# Substitutions in a minibinder designed against a 2Fe-2S ferredoxin

Target, a 2Fe-2S ferredoxin from Oceanospirillaceae: MSIEIHVTDDLGETQTLTGEPGGTLMELLRDESSGVEGICGGCAACGTCHIVVDEPWQAGLGEPGMDEQILLEALNERTTGSRLSCQLRLAPEMSGMSLTIVPAEC

Starting design, a 90-residue minibinder: SNNFLKNSKRLKRAKKAVKFFLKVIVKLHEKKGGKLSEEVQERIFKLLLKAFDNPEDAEEIMKEVSKEFDEELAEIITRLFLKMLKSFLQ

Folding the sequences together gives this model.
């Protein structure tokens, strides 16, 4: 069962990526050359997997955990809908979700 | 010891990760009313980067880093950093 994610990259270009349940959203975004830089290899500690999930999809993802919230608060570009894609596992209910990649600014 | 950081691309990525993590530390400390001097921040940066090259010493290194923080904050910082280090070295 495939999961379609609609991604707007840092250049404003939109594409649809297809993934399978079981991996993280960051792994899908990184593998498809979508501009997400996973320096930390998928842990929540580095903030390089920052995305903004479009408003209609935000509630279904649940609240960020404590570690994710701590890291999100350190992001200069944090806004409503900010998540760390390494903390989101692909699930069928995500199919059709739209998001925007936030470039890393270390 | 680990020669992980001899690769220039890995060194650059490790420095970015440590720089971001230091910002996390500073913000957490500020929320508790504290300040870190530039000297202390430089010392913490060097210690965290050293842990990438010497992961077998990471827990001991984090004990040194933790001296600047109360027990609650030290636990959070250590947990998050060790997770980052483990993922980075895979």
């Amino acid at each position: 069962m495939s999961i379609e994610i609609h991604v707007t990259d840092d250049l404003g270009e939109t594409q649809t990526l297809t993934g399978e349940p079981g991996g993280t959203l960051m792994e899908l975004l990184r593998d498809e050359s979508s501009g997400v830089e996973g320096i930390c290899g998928g842990c929540a500690a580095c903030g390089t997997c920052h995305i903004v999930v479009d408003e209609p999809w935000q509630a279904g993802l649940g609240e960020p955990g404590m570690d994710e919230q701590i890291l999100l608060e350190a992001l200069n570009e944090r806004t409503t809908g900010s998540r760390l894609s390494c903390q989101l596992r692909l699930a069928p209910e995500m199919s059709g979700m739209s998001l925007t990649i936030v470039p890393a600014e270390c | 010891s680990n020669n992980f950081l001899k690769n220039s691309k890995r060194l650059k990525r490790a420095k970015k990760a440590v720089k971001f993590f230091l910002k996390v530390i500073v913000k957490l400390h500020e929320k508790k009313g504290g300040k870190l001097s530039e000297e202390v921040q430089e010392r913490i940066f060097k210690l965290l980067l050293k842990a990438f090259d010497n992961p077998e010493d990471a827990e001991e290194i984090m004990k040194e880093v933790s001296k600047e923080f109360d027990e609650e904050l030290a636990e959070i910082i250590t947990r998050l950093f060790l997770k980052m280090l483990k993922s980075f070295l895979q």

The binder's helices 1 and 4 face a target site comprising a cysteine- and glycine-rich loop (Ile39 to Gly47), a helical stretch (Asp67 to Ala74) and the C-terminal Cys106. All structures and binding outcomes here are computed predictions, not measurements. Each step modifies the current lead, the best design so far, and is compared with it. Substitutions always refer to the binder.

## Step 1: F20L and V24Q

On helix 1, Phe20 packs against target Ala45, Cys46, Gly47, Leu71, Ala74 and Leu75, and Val24 against Leu71. The variant ranks worse and is discarded. Gln24 reaches target Leu71 and Ala74, but Leu20 only grazes the surface, suggesting that the ring's broad packing goes unreplaced.

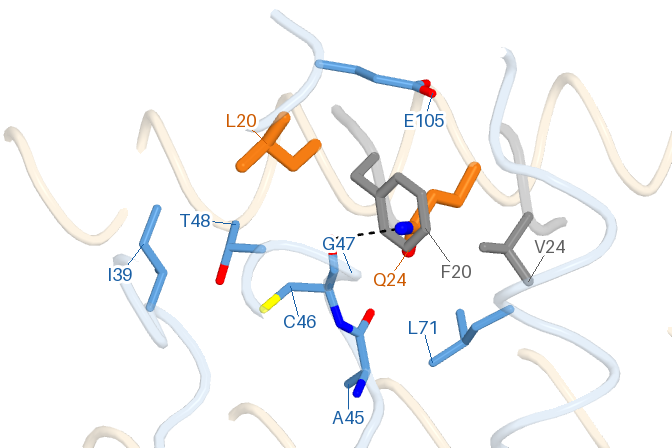
F20L and V24Q near target Cys46, Thr48 and Leu71, with old side chains gray, new ones orange and target residues blue. Only one of the repeated predictions is pictured each time, with dashes for its possible hydrogen bonds; the text goes by what most predictions agree on, which may be fewer bonds.

## Step 2: F20K and L28A

Phe20 bridges the target's loop and helix, while Leu28, further along helix 1, touches target Ile70. This pair underperforms badly in silico. No reliable complex is predicted, plausibly because a charge enters a nonpolar patch just as another hydrophobic contact is trimmed.

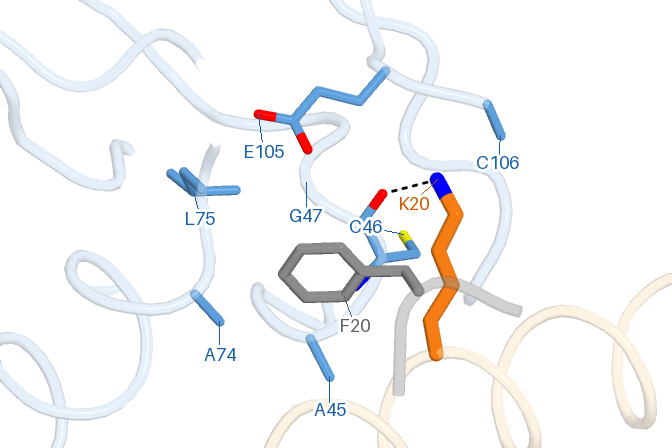
F20K with target Ala45, Cys46, Gly47 and Ala74.

## Step 3: R13N and F88M

Arg13 on helix 1 and Phe88 on helix 4 both lean on target Ile39. The design ranks better and becomes the current lead. Asn13 keeps that contact, while Met88 moves to target Cys40. Flexible methionine may fit the loop more easily than a rigid ring, although either substitution could be responsible.

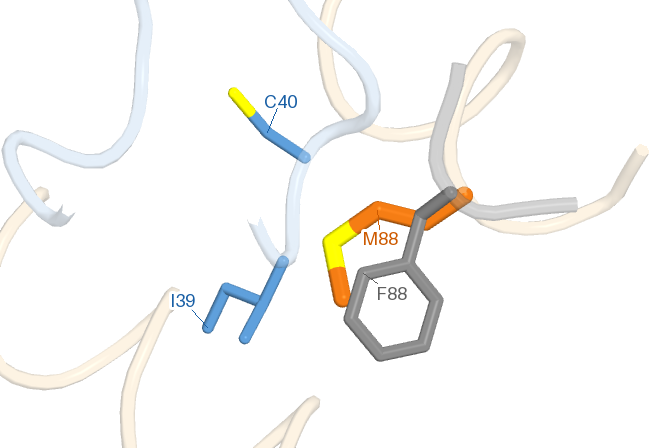
F88M beside target Ile39 and Cys40.

## Step 4: F20L, L80N and K83I

Phe20 covers target Ala45 to Gly47. On helix 4, Leu80 touches target Asp67, and Lys83 forms a salt bridge with Asp67 while resting on Cys43. The combination is expected to hurt. The binder shifts, and Asn80 hydrogen-bonds to target Asp67 and Gln87, but Leu20 makes only faint contact and Ile83 none that persists. Binder Lys16 also loses target Glu37 and Ile39. The new hydrogen bonds apparently cannot offset these losses.

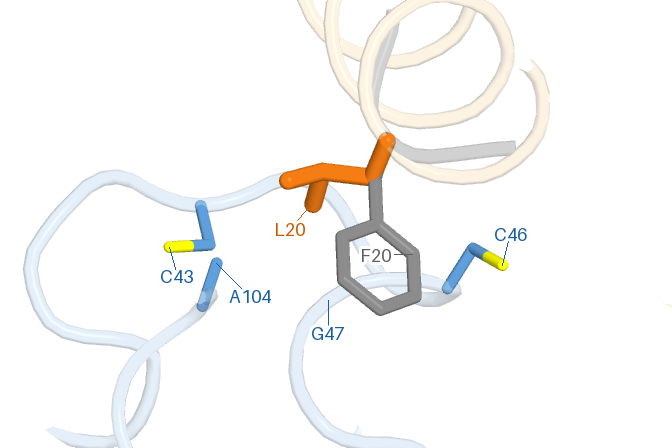
F20L near target Cys46 and Ala104, with the old binder superimposed on the new pose.

## Step 5: F20V, K23Y and S87N

Phe20 spans loop and helix, and nearby Lys23 pairs with target Glu105. Ser87 on helix 4 hydrogen-bonds to the target's Cys40 backbone and touches Cys43. The variant outperforms the current lead in silico and replaces it. Val20 packs on target Cys46, Thr48 and Cys106, Tyr23 hydrogen-bonds to Glu105 and lies against Glu105 and Cys106, and Asn87 preserves serine's contacts. Valine and tyrosine may together grip the target's C-terminus, compensating for the lost phenylalanine.

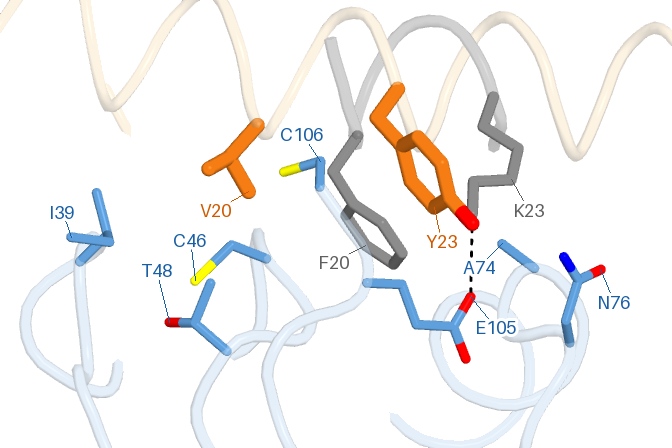
F20V and K23Y with target Cys46, Thr48, Glu105 and Cys106.

## Step 6: R79Q and N87Q

Arg79 on helix 4 forms a salt bridge with target Asp67, and Asn87 bonds to the target's Cys40 backbone. The result ranks far worse. Gln79 finds no stable partner, and the longer Gln87 bonds to target Gly41 instead. Losing the charge pair is a likely cost.

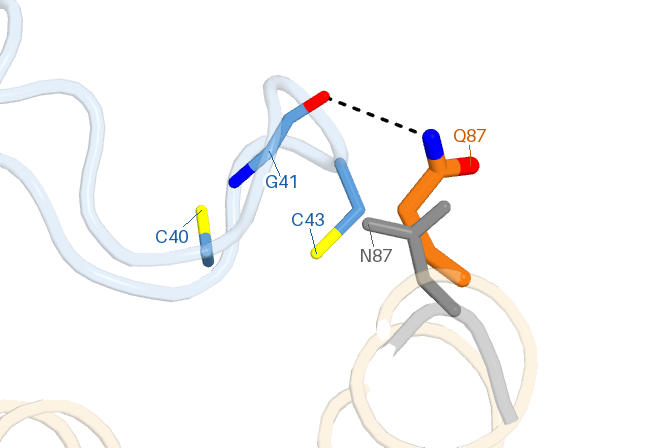
N87Q beside target Cys40, Gly41 and Cys43.

## Step 7: L28N and M84F

Leu28 covers target Ile70 and Ala74, while Met84 on helix 4 lies against target Cys40 and Ala45. These substitutions are expected to hurt severely. The binder's placement becomes uncertain, perhaps because asparagine suits a nonpolar patch poorly and phenylalanine is too rigid for the loop.

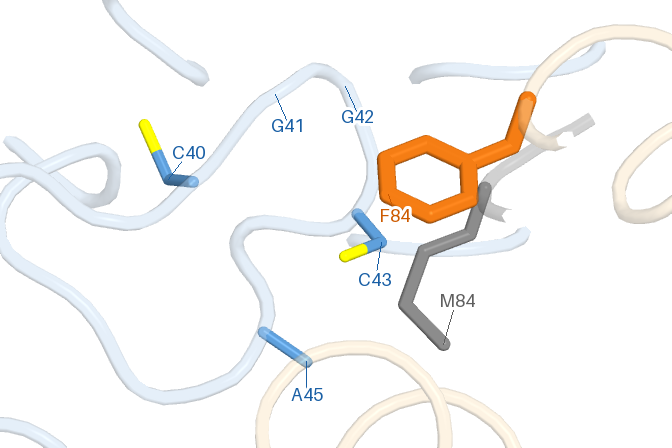
M84F with target Cys40, Cys43 and Ala45.

## Step 8: V20F, Y23K and V24I

Val20 and Tyr23 share target Cys106, Tyr23 also holds Glu105, and Val24 touches Leu71. The design falls far below the current lead in rank. Lys23 regains its salt bridge and Ile24 adds target Ala74, but Phe20 packs only on Cys46 and Gly47. Neither position 20 nor 23 now covers Cys106, which may explain the decline.

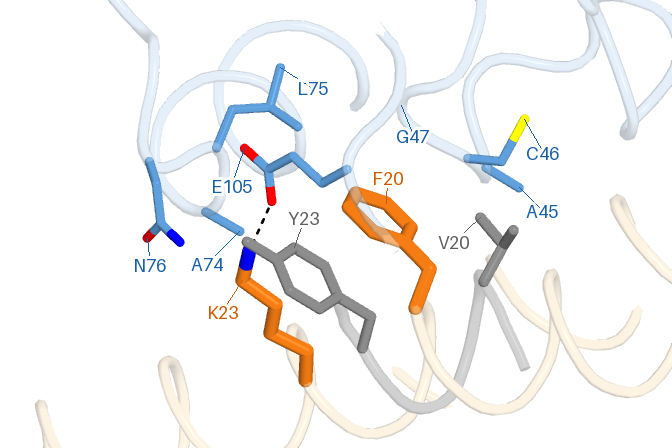
V20F and Y23K near target Cys46, Gly47 and Glu105.

## Step 9: R79A and K83E

Arg79 and Lys83 both form salt bridges with target Asp67, and Lys83 also bonds to the target's Cys43 backbone. In silico, the variant underperforms by a wide margin. No dependable binding mode emerges, consistent with removing both positive charges and placing a carboxylate near the aspartate.

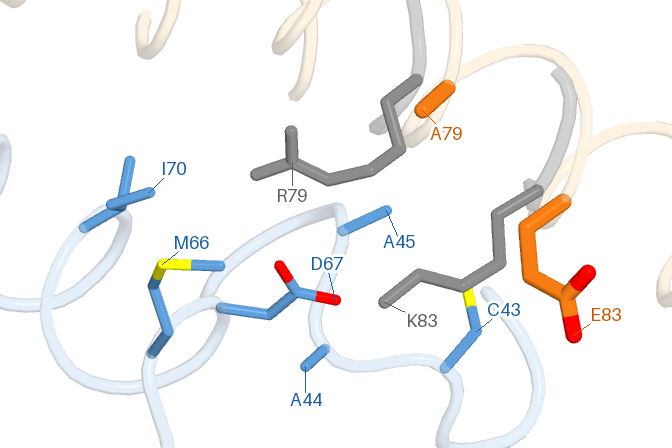
R79A and K83E around target Cys43 and Asp67.

## Step 10: L28Y and R79Q

Leu28 rests on target Ile70 and Ala74, and Arg79 pairs with Asp67. This combination ranks much worse. Tyr28 merely brushes the target helix, and Gln79 again lacks a lasting contact. Both changes probably loosen the hold on that helix.

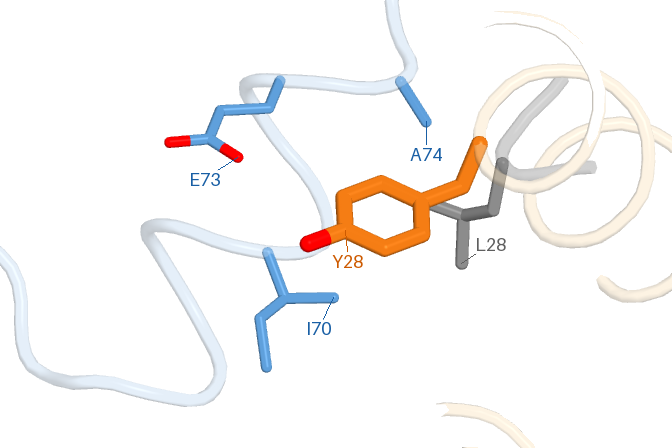
L28Y facing target Ile70, Glu73 and Ala74.

## Step 11: K27H and N87F

Lys27 on helix 1 touches target Ala74 and hydrogen-bonds to Asn76, while Asn87 bonds to the target's Cys40 backbone. The pair underperforms in silico. His27 retains only Ala74, and Phe87 packs on target Cys40, Gly41 and Cys43. A ring cannot replace the amide's hydrogen bond, which may be the cost.

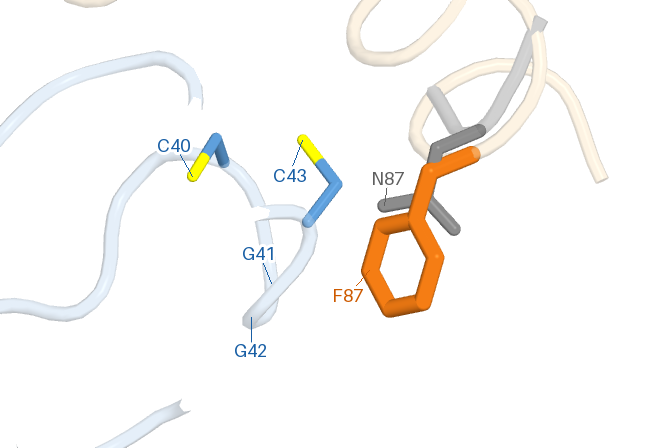
N87F against target Cys40, Gly41 and Cys43.

## Step 12: Y23K and K50R

Tyr23 lies against target Glu105 and Cys106, whereas Lys50 on helix 2 has no persistent target contact. The variant ranks worse. Lys23 bonds to the Glu105 backbone and touches Cys106, and Arg50 stays out of the interface. Loss of the ring's broad surface is therefore the likelier cause.

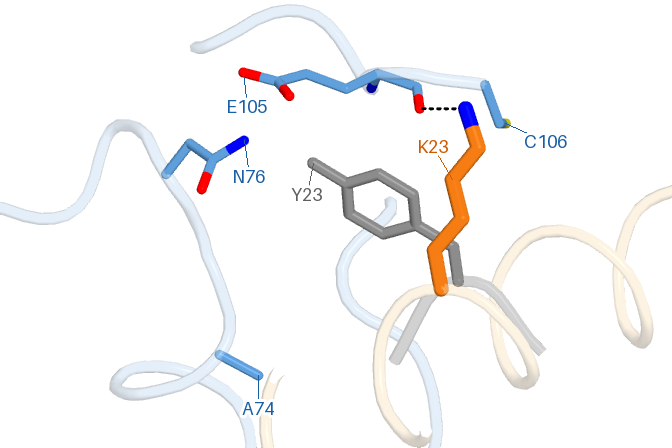
Y23K near target Glu105 and Cys106.

## Step 13: K16F and K83H

Lys16 on helix 1 pairs with target Glu37 and touches Ile39, while Lys83 engages Asp67 and Cys43. Together these changes are expected to hurt greatly. Phe16 packs on target Glu37, Ile39 and Thr48, and His83 on Cys43 alone. Both salt bridges disappear, and added packing seems a poor exchange.

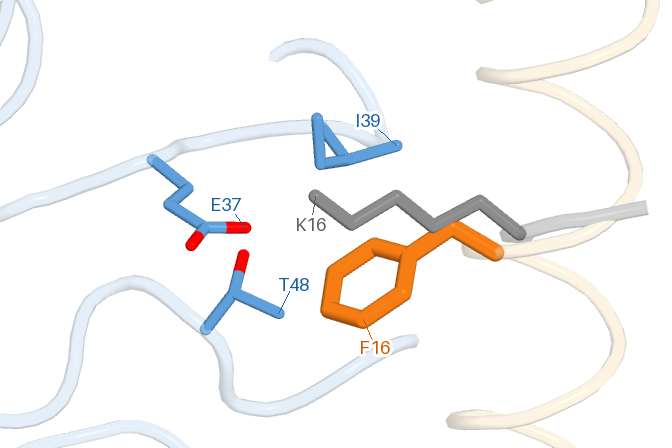
K16F with target Glu37, Ile39 and Thr48.

## Step 14: K83Q and N87Y

Lys83 and Asn87 hydrogen-bond to the target backbone at Cys43 and Cys40, respectively, and Lys83 also pairs with Asp67. The design ranks far worse. Gln83 scarcely reaches Cys43, and Tyr87 rests on target Cys40 and Gly41 without a hydrogen bond. Helix 4 probably depends on the lost polar contacts.

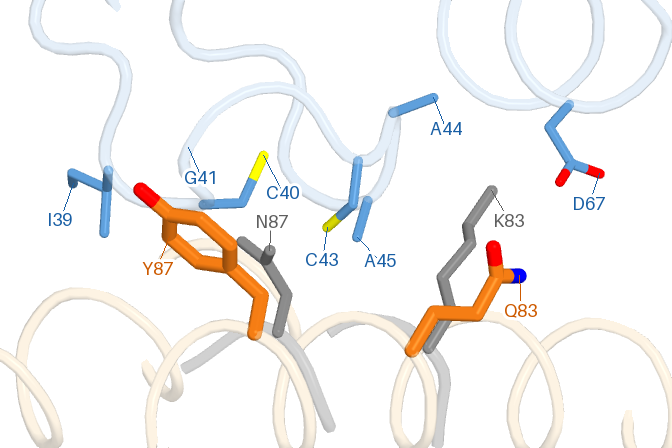
K83Q and N87Y near target Cys40, Gly41, Cys43 and Asp67.

## Step 15: K27A and R79K

Lys27 contacts target Ala74 and Asn76, and Arg79 pairs with Asp67. The variant underperforms markedly in silico. Yet Ala27 still touches Ala74, Lys79 keeps the salt bridge, and binder Tyr23 takes over the bond to Asn76. The contacts do not explain so large a drop.

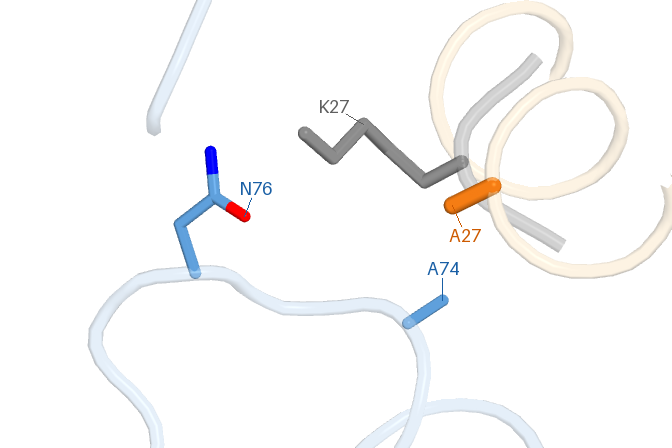
K27A beside target Ala74 and Asn76.

## Step 16: L80V, M84F and N87V

Along helix 4, Leu80 touches target Asp67, Met84 touches Cys40 and Ala45, and Asn87 bonds to the Cys40 backbone. This set ranks much worse. Val80 moves to target Ala45, Phe84 adds Cys43, and Val87 only skims the loop. The missing hydrogen bond may contribute, as may two β-branched residues, which favor helices less.

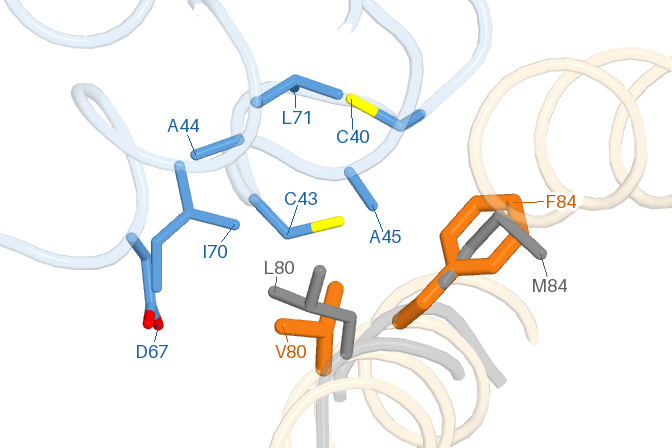
L80V and M84F near target Cys40, Cys43, Ala45 and Asp67.

## Step 17: Y23F and V24I

Tyr23 hydrogen-bonds to target Glu105 and packs on Glu105 and Cys106, while Val24 touches Leu71. The ranking is essentially unchanged, so the current lead stays. Phe23 keeps the packing without the hydrogen bond, and Ile24 adds target Ala74. The ring appears to matter more than its hydroxyl, unless the two changes cancel.

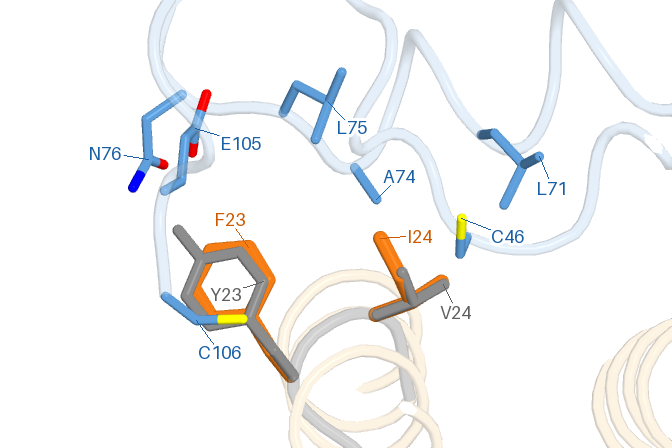
Y23F and V24I with target Leu71, Ala74, Glu105 and Cys106.

## Step 18: K16R and K27I

Lys16 engages target Glu37 and Ile39, and Lys27 engages Ala74 and Asn76. The pair is expected to help and is carried forward. Arg16 keeps lysine's contacts and adds a hydrogen bond to the target's Cys106 backbone. Ile27 packs on Ala74, while binder Tyr23 picks up Asn76 and binder Lys31 forms a salt bridge with target Glu73. Arginine's branched head may tie Glu37 to the C-terminus, though its effect is not separated from isoleucine's.

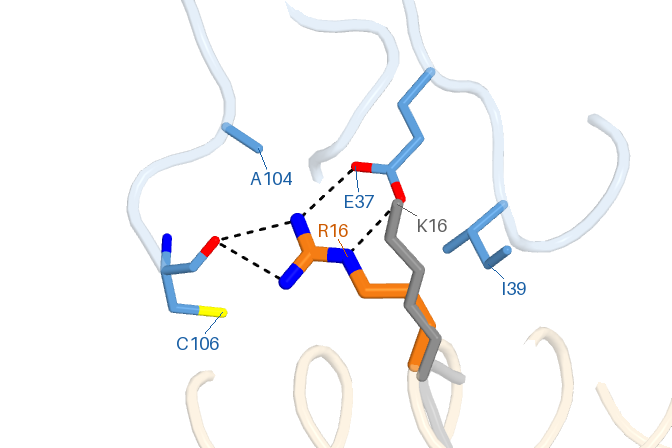
K16R with target Glu37, Ile39 and Cys106.

## Final design

The best design overall comes from step 18 and carries R13N, K16R, F20V, K23Y, K27I, S87N and F88M. It ranks far better than the start, and its interface is predicted with confidence.

Final sequence: SNNFLKNSKRLKNAKRAVKVFLYVIVILHEKKGGKLSEEVQERIFKLLLKAFDNPEDAEEIMKEVSKEFDEELAEIITRLFLKMLKNMLQ

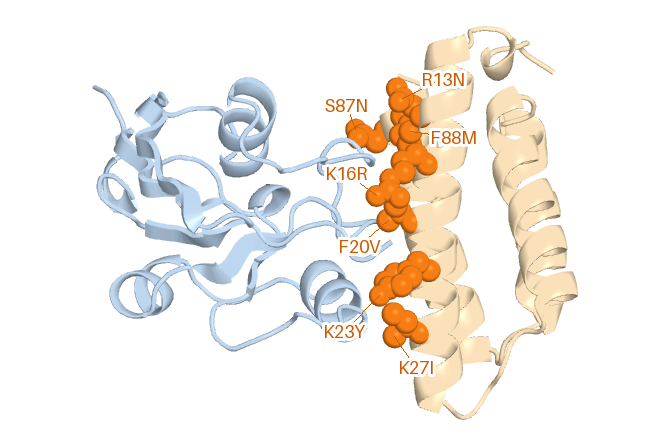
The final complex, with the target pale blue, the binder pale orange and side chains that differ from the start as orange spheres.

## What the predictions favor against this target

Because substitutions were made in groups, individual preferences are inferred. On binder helix 4, the predictions favor Arg79 and Lys83 facing target Asp67. Every variant replacing either ranks lower, even the one with lysine at 79. The target's cysteine-rich loop suits methionine at binder positions 84 and 88 and a small hydrogen-bonding residue, such as asparagine, at 87.

On binder helix 1, they favor arginine at 16 for target Glu37, and valine at 20 combined with an aromatic ring at 23 for Glu105 and Cys106. Aliphatic residues at 24, 27 and 28, together with Leu80 on helix 4, cover target Ile70, Leu71 and Ala74, while binder Lys31 meets Glu73.

Changes to avoid are those that remove the positive charges at binder positions 16, 79 and 83, put a ring at 84 or 87, replace Leu28, or place leucine or lysine at 20. In these models, extra packing does not generally make up for a lost salt bridge to target Asp67 or a lost hydrogen bond to the loop backbone.